Fitting a helical minibinder to a Streptomyces 2'-5' RNA ligase

The surface we are looking at belongs to a 2'-5' RNA ligase from Streptomyces. It is mostly loops, with a little strand and helix, and its glycines, alanines and prolines lie among a few larger hydrophobic and charged side chains.

Here is the target: MNEDTDLGGGESGGEPAAADWPDIPGDTAFTIRVPEADPLVRAAFPAHVTVLYPFLHESRIDTATHHALTGLFAGHDAFTLAFDAFDRYPGVLYLAPWPHAPVTALTKDLTRRWPEAVPYRGIFGAGLAPHLTVANDEGPATQDAAYGALQAELAPALPLSCHVDAVQLIVWDGRRWQDRAEYRLAPRS

And here is the starting binder, 63 residues long: MKEEKIKELKKIAQILAALAYFNEQAMKNDDLSDEEKEKQFKNFIKHFSKYLKRFIKVLKELQ

Predicted starting complex, target first:
Amino acid sequence: MNEDTDLGGGESGGEPAAADWPDIPGDTAFTIRVPEADPLVRAAFPAHVTVLYPFLHESRIDTATHHALTGLFAGHDAFTLAFDAFDRYPGVLYLAPWPHAPVTALTKDLTRRWPEAVPYRGIFGAGLAPHLTVANDEGPATQDAAYGALQAELAPALPLSCHVDAVQLIVWDGRRWQDRAEYRLAPRS
Amino acid sequence: MKEEKIKELKKIAQILAALAYFNEQAMKNDDLSDEEKEKQFKNFIKHFSKYLKRFIKVLKELQ
Repeated sequence: MNEDTDLGGGESGGEPAAADWPDIPGDTAFTIRVPEADPLVRAAFPAHVTVLYPFLHESRIDTATHHALTGLFAGHDAFTLAFDAFDRYPGVLYLAPWPHAPVTALTKDLTRRWPEAVPYRGIFGAGLAPHLTVANDEGPATQDAAYGALQAELAPALPLSCHVDAVQLIVWDGRRWQDRAEYRLAPRS
Repeated sequence: MKEEKIKELKKIAQILAALAYFNEQAMKNDDLSDEEKEKQFKNFIKHFSKYLKRFIKVLKELQ
């Protein structure tokens, strides 16, 4: 239950592993904020696309790690994500960002440098693509009708786009996600 | 007590459904090699079995 309006309130809502996650105080994640989509989300507020969850435990993110992260993200150009269609997986209505490649490049670079940080602890393997969760509170009996109605209600807000020039590090404190750091991407030349 | 266990069963069922869905998507992905698909399937079986055991455990606690 994410009753607060903090970033962590949306974390459990977008990911298939929400039943167990977050479960460890000090777990961290990298997310891209998409404020243009804030009015559309009914879960997982504020609107975001997850880059990597979990990353290292916060106790392992020292000054040297922070410097490495700063350099890593500075090596990636800022980009634009577009959202023009809804999609679904069981229990979840989401917006698919386009293109995927700039987001997956961030994830790949992070996991190459820190191979112990495996997306979703490996549970979903190669099957989970970048996504922005809109709603996640319906089950098999109700999701078709409820998400169909919600999708129809929200469709006039699409298409939307977001200029991405930073990635946020957030930390689970045991009750909510807290902002910890922001890493800038390189401006387009 | 009973309400909380039913809520936990619902959450586990959602995880099981998502695992099956993402495994199906990977098997349909022609960009994955046969080796990558086999690795994905083994990963799916491992995690699906883990959550299924938890589901059964919670069911037994309701009996």

Every structure and every verdict on binding here came from computation, and none from experiment. Each variant was built on the best design so far, which we will call the reference, and was compared with it.

1. The first change was A18->Q, in helix 1 of the binder. The alanine had no contacts we could trust, because the starting design could not be placed reliably on the target. Modelled in complex, the variant was seemingly a far stronger binder, and it became the reference. Q18 lay against target Y89 and P90 and hydrogen-bonded to the P90 backbone. Its amide probably supplied an anchor that a methyl group could not.

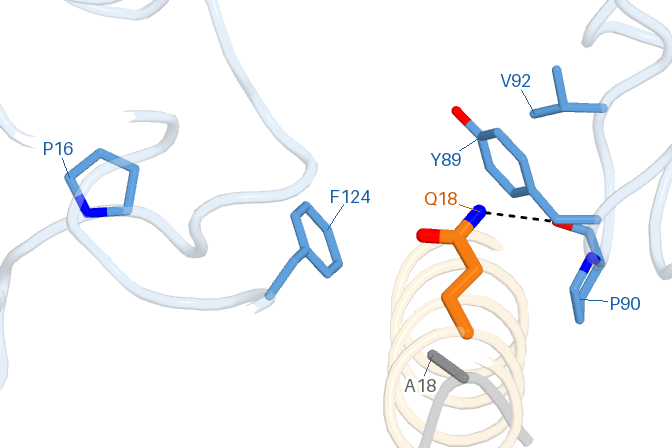
Binder A18->Q near target Y89, P90 and F124, with the old side chain gray, the new one orange and target residues blue. The close-ups each come from a single predicted structure, whose polar contacts are dashed; the description keeps to bonds found in a majority of the models.

2. Next came L19->Y in helix 1 and Q40->S in helix 2. The leucine had touched target I123 and F124, while the glutamine had rested on target G125 and hydrogen-bonded to the A126 backbone. With these swapped in, the binder ended up weaker in the prediction, and both were dropped. Tyrosine kept the leucine's partners, and serine kept the hydrogen bond but left target G125. Binder A26 gained target A126, while binder Y21 lost a hydrogen bond to the target R88 backbone. Either added bulk or shorter reach could have been responsible.

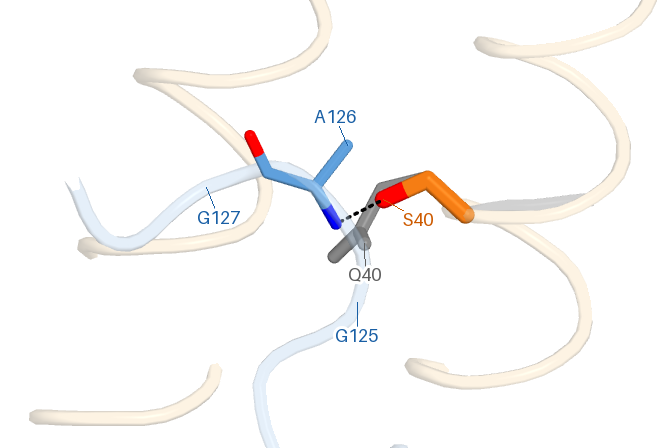
Q40->S near target G125, A126 and G127, with the old binder laid onto the new pose.

3. L19->I was paired with R54->K in helix 2. The leucine had met target I123 and F124, and the arginine had touched target A17 and hydrogen-bonded to the E15 backbone. Following these changes, the complex showed improved predicted binding, and both were kept. I19 held the same partners, K54 only grazed target E15 through A17, and binder Q18 gained target F124. Isoleucine may have seated helix 1 better, though neither change was tested alone.

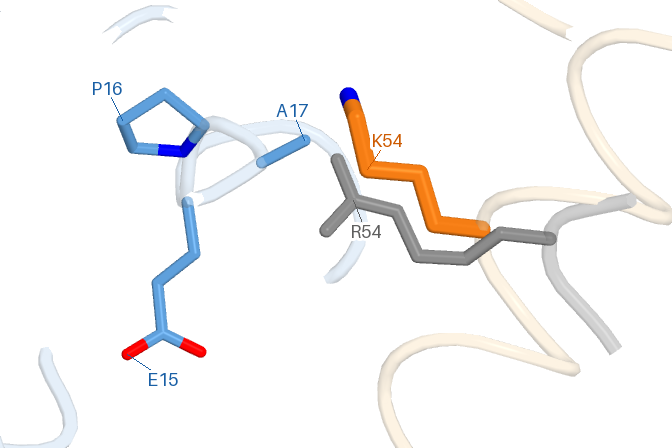
R54->K beside target E15, P16 and A17.

4. Q14->T and Q25->K both fell in helix 1, where Q14 had touched target G91 and Q25 had no regular partner. Computed binding came out about equal to the reference, which stayed. In a shifted pose, T14 met target E138 and hydrogen-bonded to the E138 and G139 backbone, while K25 brushed target G127. Binder Y51 lost its hydrogen bond to the target A18 backbone, so gains and losses may have cancelled.

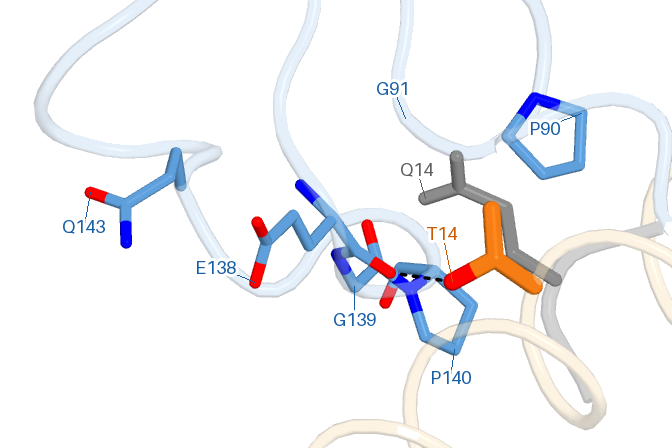
Q14->T among target G91, E138 and G139.

5. Q18->S shortened the side chain that had touched target Y89, P90 and F124 and bonded to the P90 backbone. Per the model, this probably lowered affinity, so glutamine stayed. Serine retained only target F124. The binder moved, its A26 gaining target A126 while its K11 and Y51 lost contacts along target A17 through A19. Serine is polar too, but was apparently too short to reach the backbone at P90.

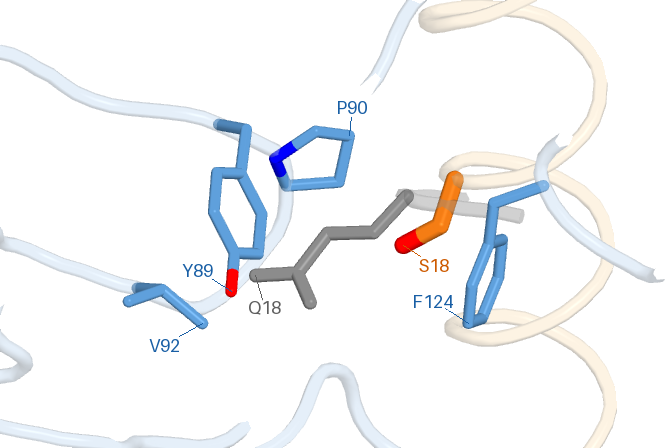
Q18->S with target Y89, P90 and F124.

6. I15->L altered a helix 1 residue that had rested on the target's alanine run, A17, A18 and A19. Once it was made, the predicted interaction was preserved at about the same level, and the reference stood. Leucine touched target A18 and F124, while binder Q18 lost F124 and binder Y51 lost its backbone hydrogen bond. This looked like an even trade between similar hydrophobic side chains.

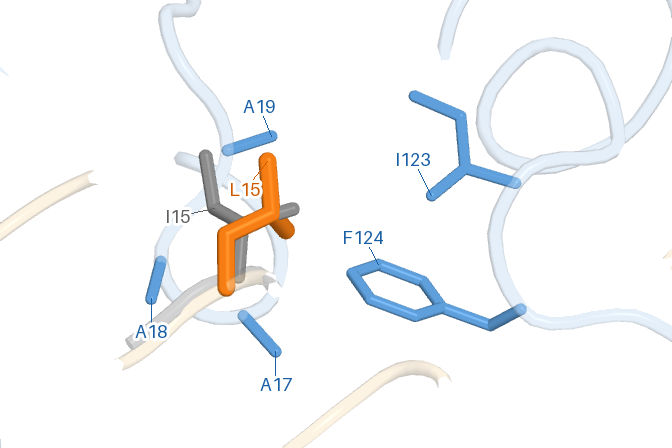
I15->L amid target A17, A18, A19 and F124.

7. I15->L returned with H47->Q and Y51->W in helix 2. On the target, the isoleucine had touched the alanine run, the histidine G122 and I123, and the tyrosine A17, I123 and the A18 backbone. The modelled variant was seemingly no different as a binder and was set aside. L15 met target F124, Q47 kept the histidine's partners, and W51 merely skimmed target I123. Binder K11 and Q18 also lost some packing. The tyrosine's hold on the alanine run appeared dispensable.

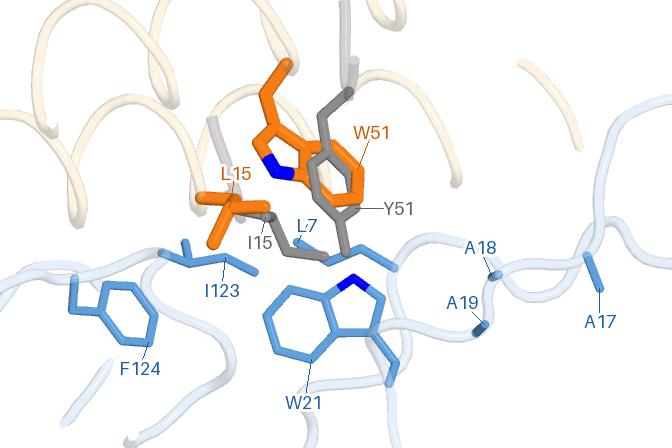
I15->L and Y51->W near target A17, A18, I123 and F124.

8. I15->E, Y21->Q and F22->N all lay in helix 1. The isoleucine had covered the alanine run, Y21 had leaned on target Y89 and P90, and F22 had nestled among target Y89, F124, G127 and L128. With these swapped in, the binder ended up far weaker by prediction, and the variant was discarded. No reliable placement emerged. Making so much of a hydrophobic face polar probably removed the reward for burying it, though we cannot blame one position.

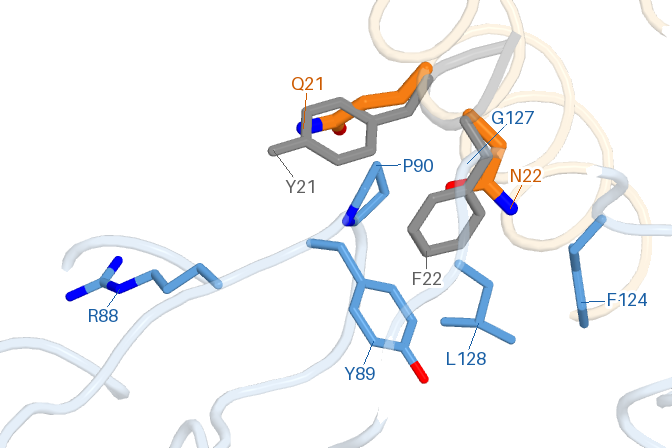
F22->N and Y21->Q near target Y89, P90, F124 and L128, with the variant laid onto the earlier design's pose.

9. I15->Q and Q18->M replaced the residue on the alanine run and the one bonded to target P90. Following these changes, the modelled complex showed severely impaired binding, and neither was kept. The binder shifted, Q15 made only glancing contacts, and binder K11 and Y51 left the alanine run. M18 touched target Y89 and F124 but lost P90. Methionine's side chain cannot donate a hydrogen bond, and poorer packing at position 15 may have compounded that loss.

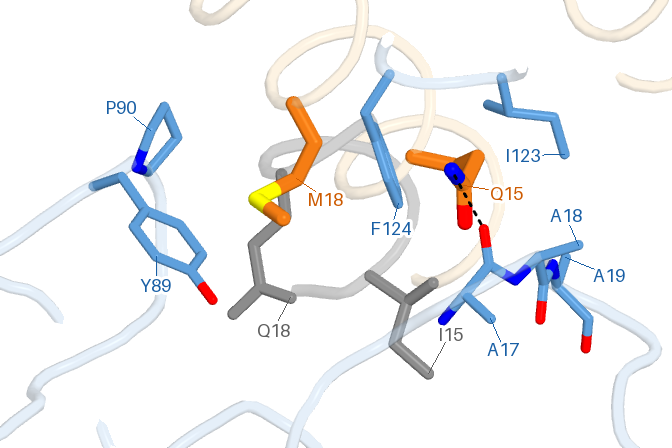
Q18->M and I15->Q with target A18, Y89, P90 and F124.

10. Y21->R, F22->L and A26->L came together in helix 1. The two rings had shared target Y89, with Y21 also on P90 and F22 on F124, G127 and L128; the alanine had just grazed target G127. Predicted binding came out far weaker than for the reference, which stayed. There was no trustworthy pose to inspect. Both variants that removed these rings fared very badly, suggesting that one or both mattered, although crowding at position 26 could have contributed here.

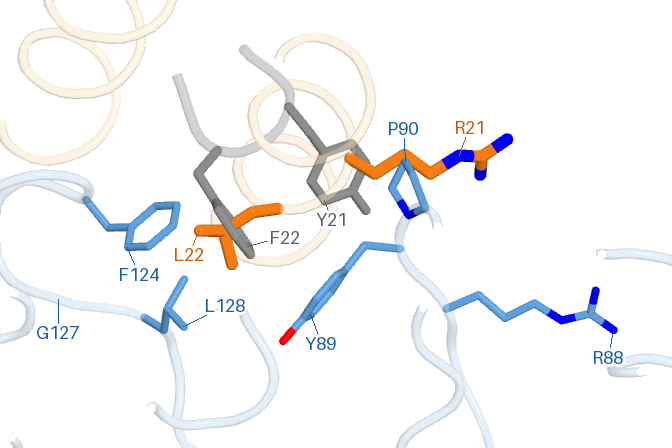
F22->L and Y21->R beside target Y89, P90, F124 and L128.

11. I15->L and H47->Q revisited the residues on the alanine run and on target G122 and I123, respectively. Per the model, the pair probably did not alter affinity, and it was not adopted. The pose shifted, L15 met target F124, Q47 kept the histidine's contacts, and binder Y51 left the alanine run. Since the same pair had fared similarly with Y51->W, tryptophan at that position appeared roughly neutral.

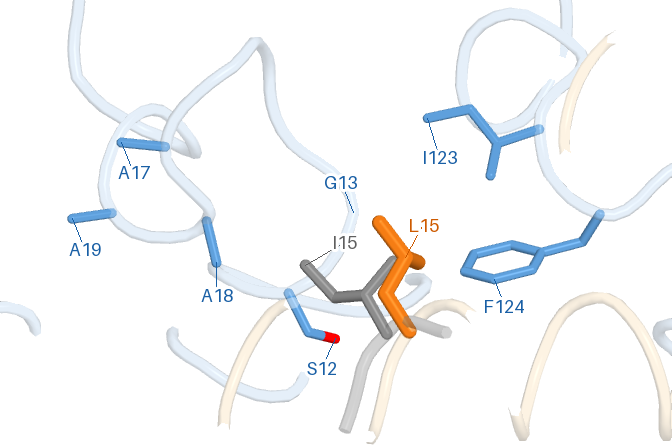
I15->L near target A17, A18, I123 and F124.

12. K46->R and K57->T lay in helix 2, where K46 had no lasting contact and K57 only brushed target S12 and G13. Once they were made, the computed interaction was preserved, and the reference remained. Neither new residue engaged the target consistently, so these positions were probably too peripheral to matter.

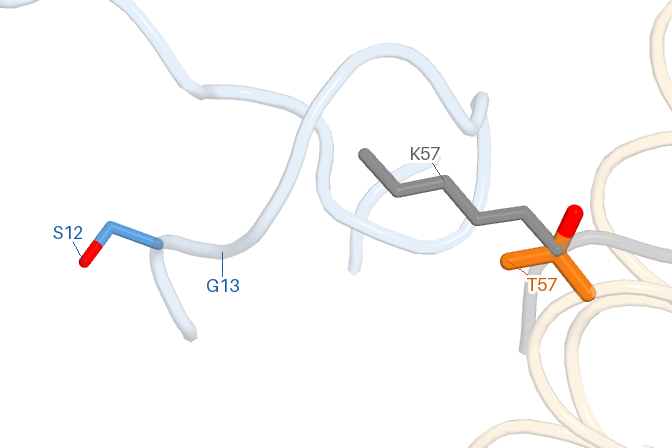
K57->T with target S12 and G13.

13. Q14->T was now combined with E38->K in helix 2. The glutamine had touched target G91, and the glutamate had no stable partner. Modelled in complex, this variant seemed no different as a binder and was not kept. T14 hydrogen-bonded to target D137, binder K11 formed a salt bridge with target E138, and K38 stayed free. Such polar contacts may only have repaid the cost of shedding water.

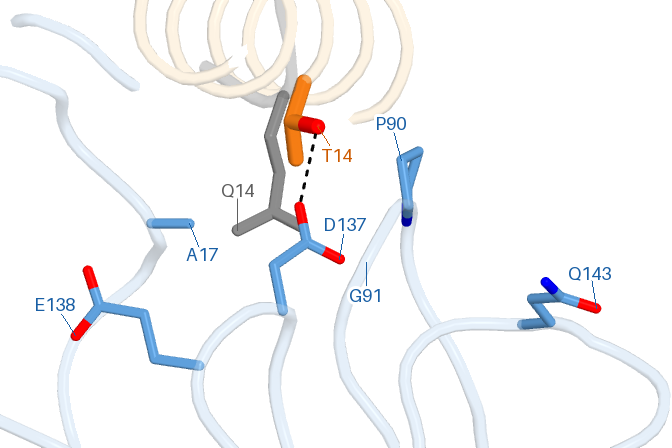
Q14->T near target G91, D137 and E138.

14. Q18->V and Q40->I replaced the glutamines that had bonded to the target backbone at P90 and A126. With these swapped in, the binder ended up weaker in the model, so both glutamines stayed. Valine retained the packing without the hydrogen bond, and isoleucine found no steady partner. The binder shifted and lost contacts on the alanine run. Its Q14 picked up the target P90 backbone, but that apparently could not make up for the missing amides.

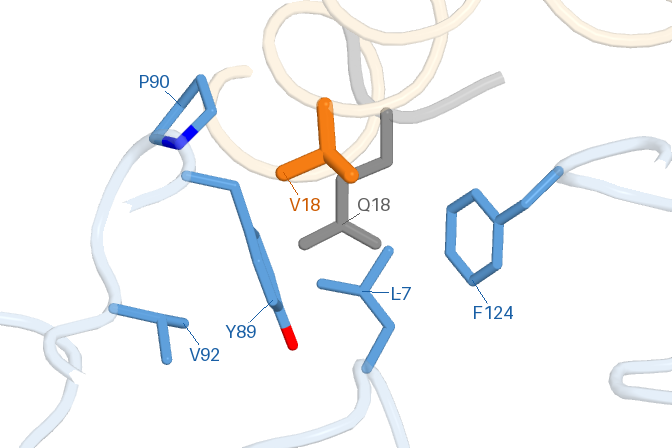
Q18->V against target Y89, P90 and F124.

15. K10->L, K11->E and Q18->M were all in helix 1. K10 had no regular partner, K11 had touched target A19 and formed a salt bridge with D20, and Q18 had bonded to target P90. Following these changes, the complex showed impaired predicted binding, and none was retained. L10 and E11 made no lasting contact, and M18 kept only target Y89 and F124. The shifted binder loosened from the alanine run, though its Q14 bonded to the target P90 backbone. The reversed charge and the lost amide were both plausible causes.

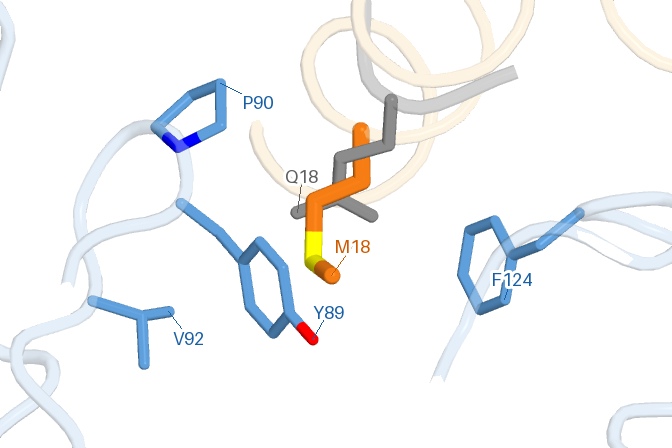
Q18->M beside target Y89, P90 and F124.

16. K10->E accompanied I15->L. The lysine had no steady partner, and the isoleucine had lain on the alanine run. Computed binding came out stronger, and this variant became the reference. L15 met target F124 and binder Q14 gained target P90, while binder K11 and Y51 lost contacts on the alanine run. Because I15->L alone had been neutral, K10->E seemed to make the difference, at least alongside leucine. Yet E10 touched nothing consistently, so its contacts did not explain the gain.

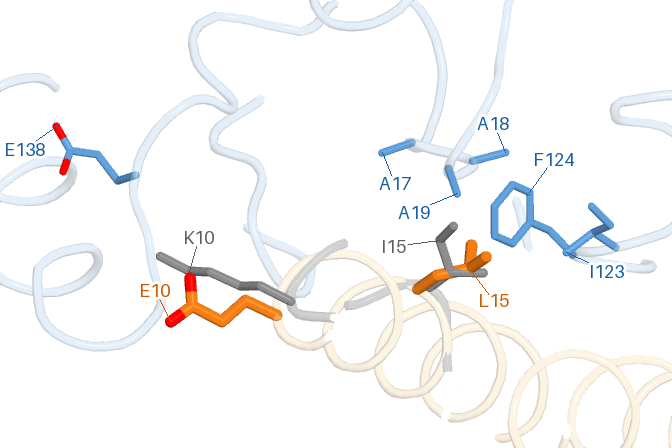
I15->L and K10->E with target A18, F124 and E138.

17. I12->L, Q14->I and A20->I followed in helix 1. Only Q14 had engaged the target, touching P90 and G91 and hydrogen-bonding to Q143. Per the model, the changes probably boosted affinity, and all were carried forward. I14 gave up the hydrogen bond and lay against target P90, G91 and P140, while binder E10 also reached P140. L12 and I20 had no regular partners. Hydrophobic packing between the prolines was a plausible reason, though no variant isolated it.

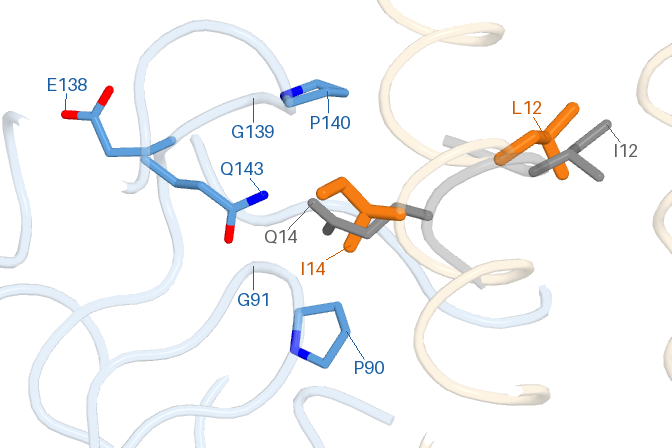
Q14->I and I12->L with target P90, G91, P140 and Q143.

18. L15->W, A17->E and I19->M also lay in helix 1. On the target, the leucine had touched A18 and F124, the alanine P90, and the isoleucine I123 and F124. Once these changes were made, the predicted interaction was undermined, and the reference stood. W15 spread over the alanine run and target W21 and I123, while E17 and M19 kept their predecessors' partners. The pose shifted, parting binder E10 from target P140 and binder I14 from target G91. The larger side chains may together have displaced the helix.

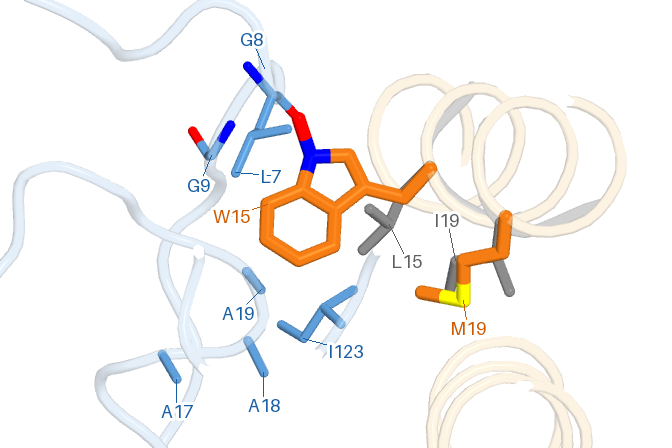
L15->W and I19->M near target A17, A18, A19 and I123.

The best design overall was variant 17, which carried K10->E, I12->L, Q14->I, I15->L, A18->Q, L19->I, A20->I and R54->K. It had a confidently modelled interface and was predicted to bind far better than the start.

Here is its sequence: MKEEKIKELEKLAILLAQIIYFNEQAMKNDDLSDEEKEKQFKNFIKHFSKYLKKFIKVLKELQ

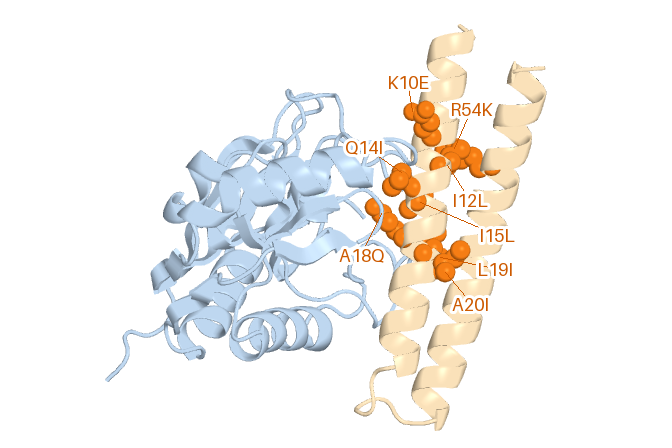
The whole final complex, with the target pale blue, the binder pale orange and side chains that differ from the start as orange spheres.

So what did this target want? Most clearly, the predictions favored glutamine at binder position 18, long enough to lie on target Y89 and P90 and able to hydrogen-bond to the backbone. Around it they favored a hydrophobic face on helix 1: aromatic Y21 and F22 around target Y89, medium aliphatic residues at 15 and 19 near target F124, and probably isoleucine at 14 between target P90 and P140. Glutamate was preferred to lysine at 10. On helix 2, the best design used Q40 and N43 to hydrogen-bond to the target backbone at A126 and G122, while positions 47 and 51, beside target I123, tolerated glutamine and tryptophan respectively.

The predictions argued against giving up the amide at 18. On the less direct evidence of combined changes, they also disfavored removing the rings at 21 and 22, replacing Q40, putting polar or very bulky residues at 15, and using tyrosine or methionine at 19.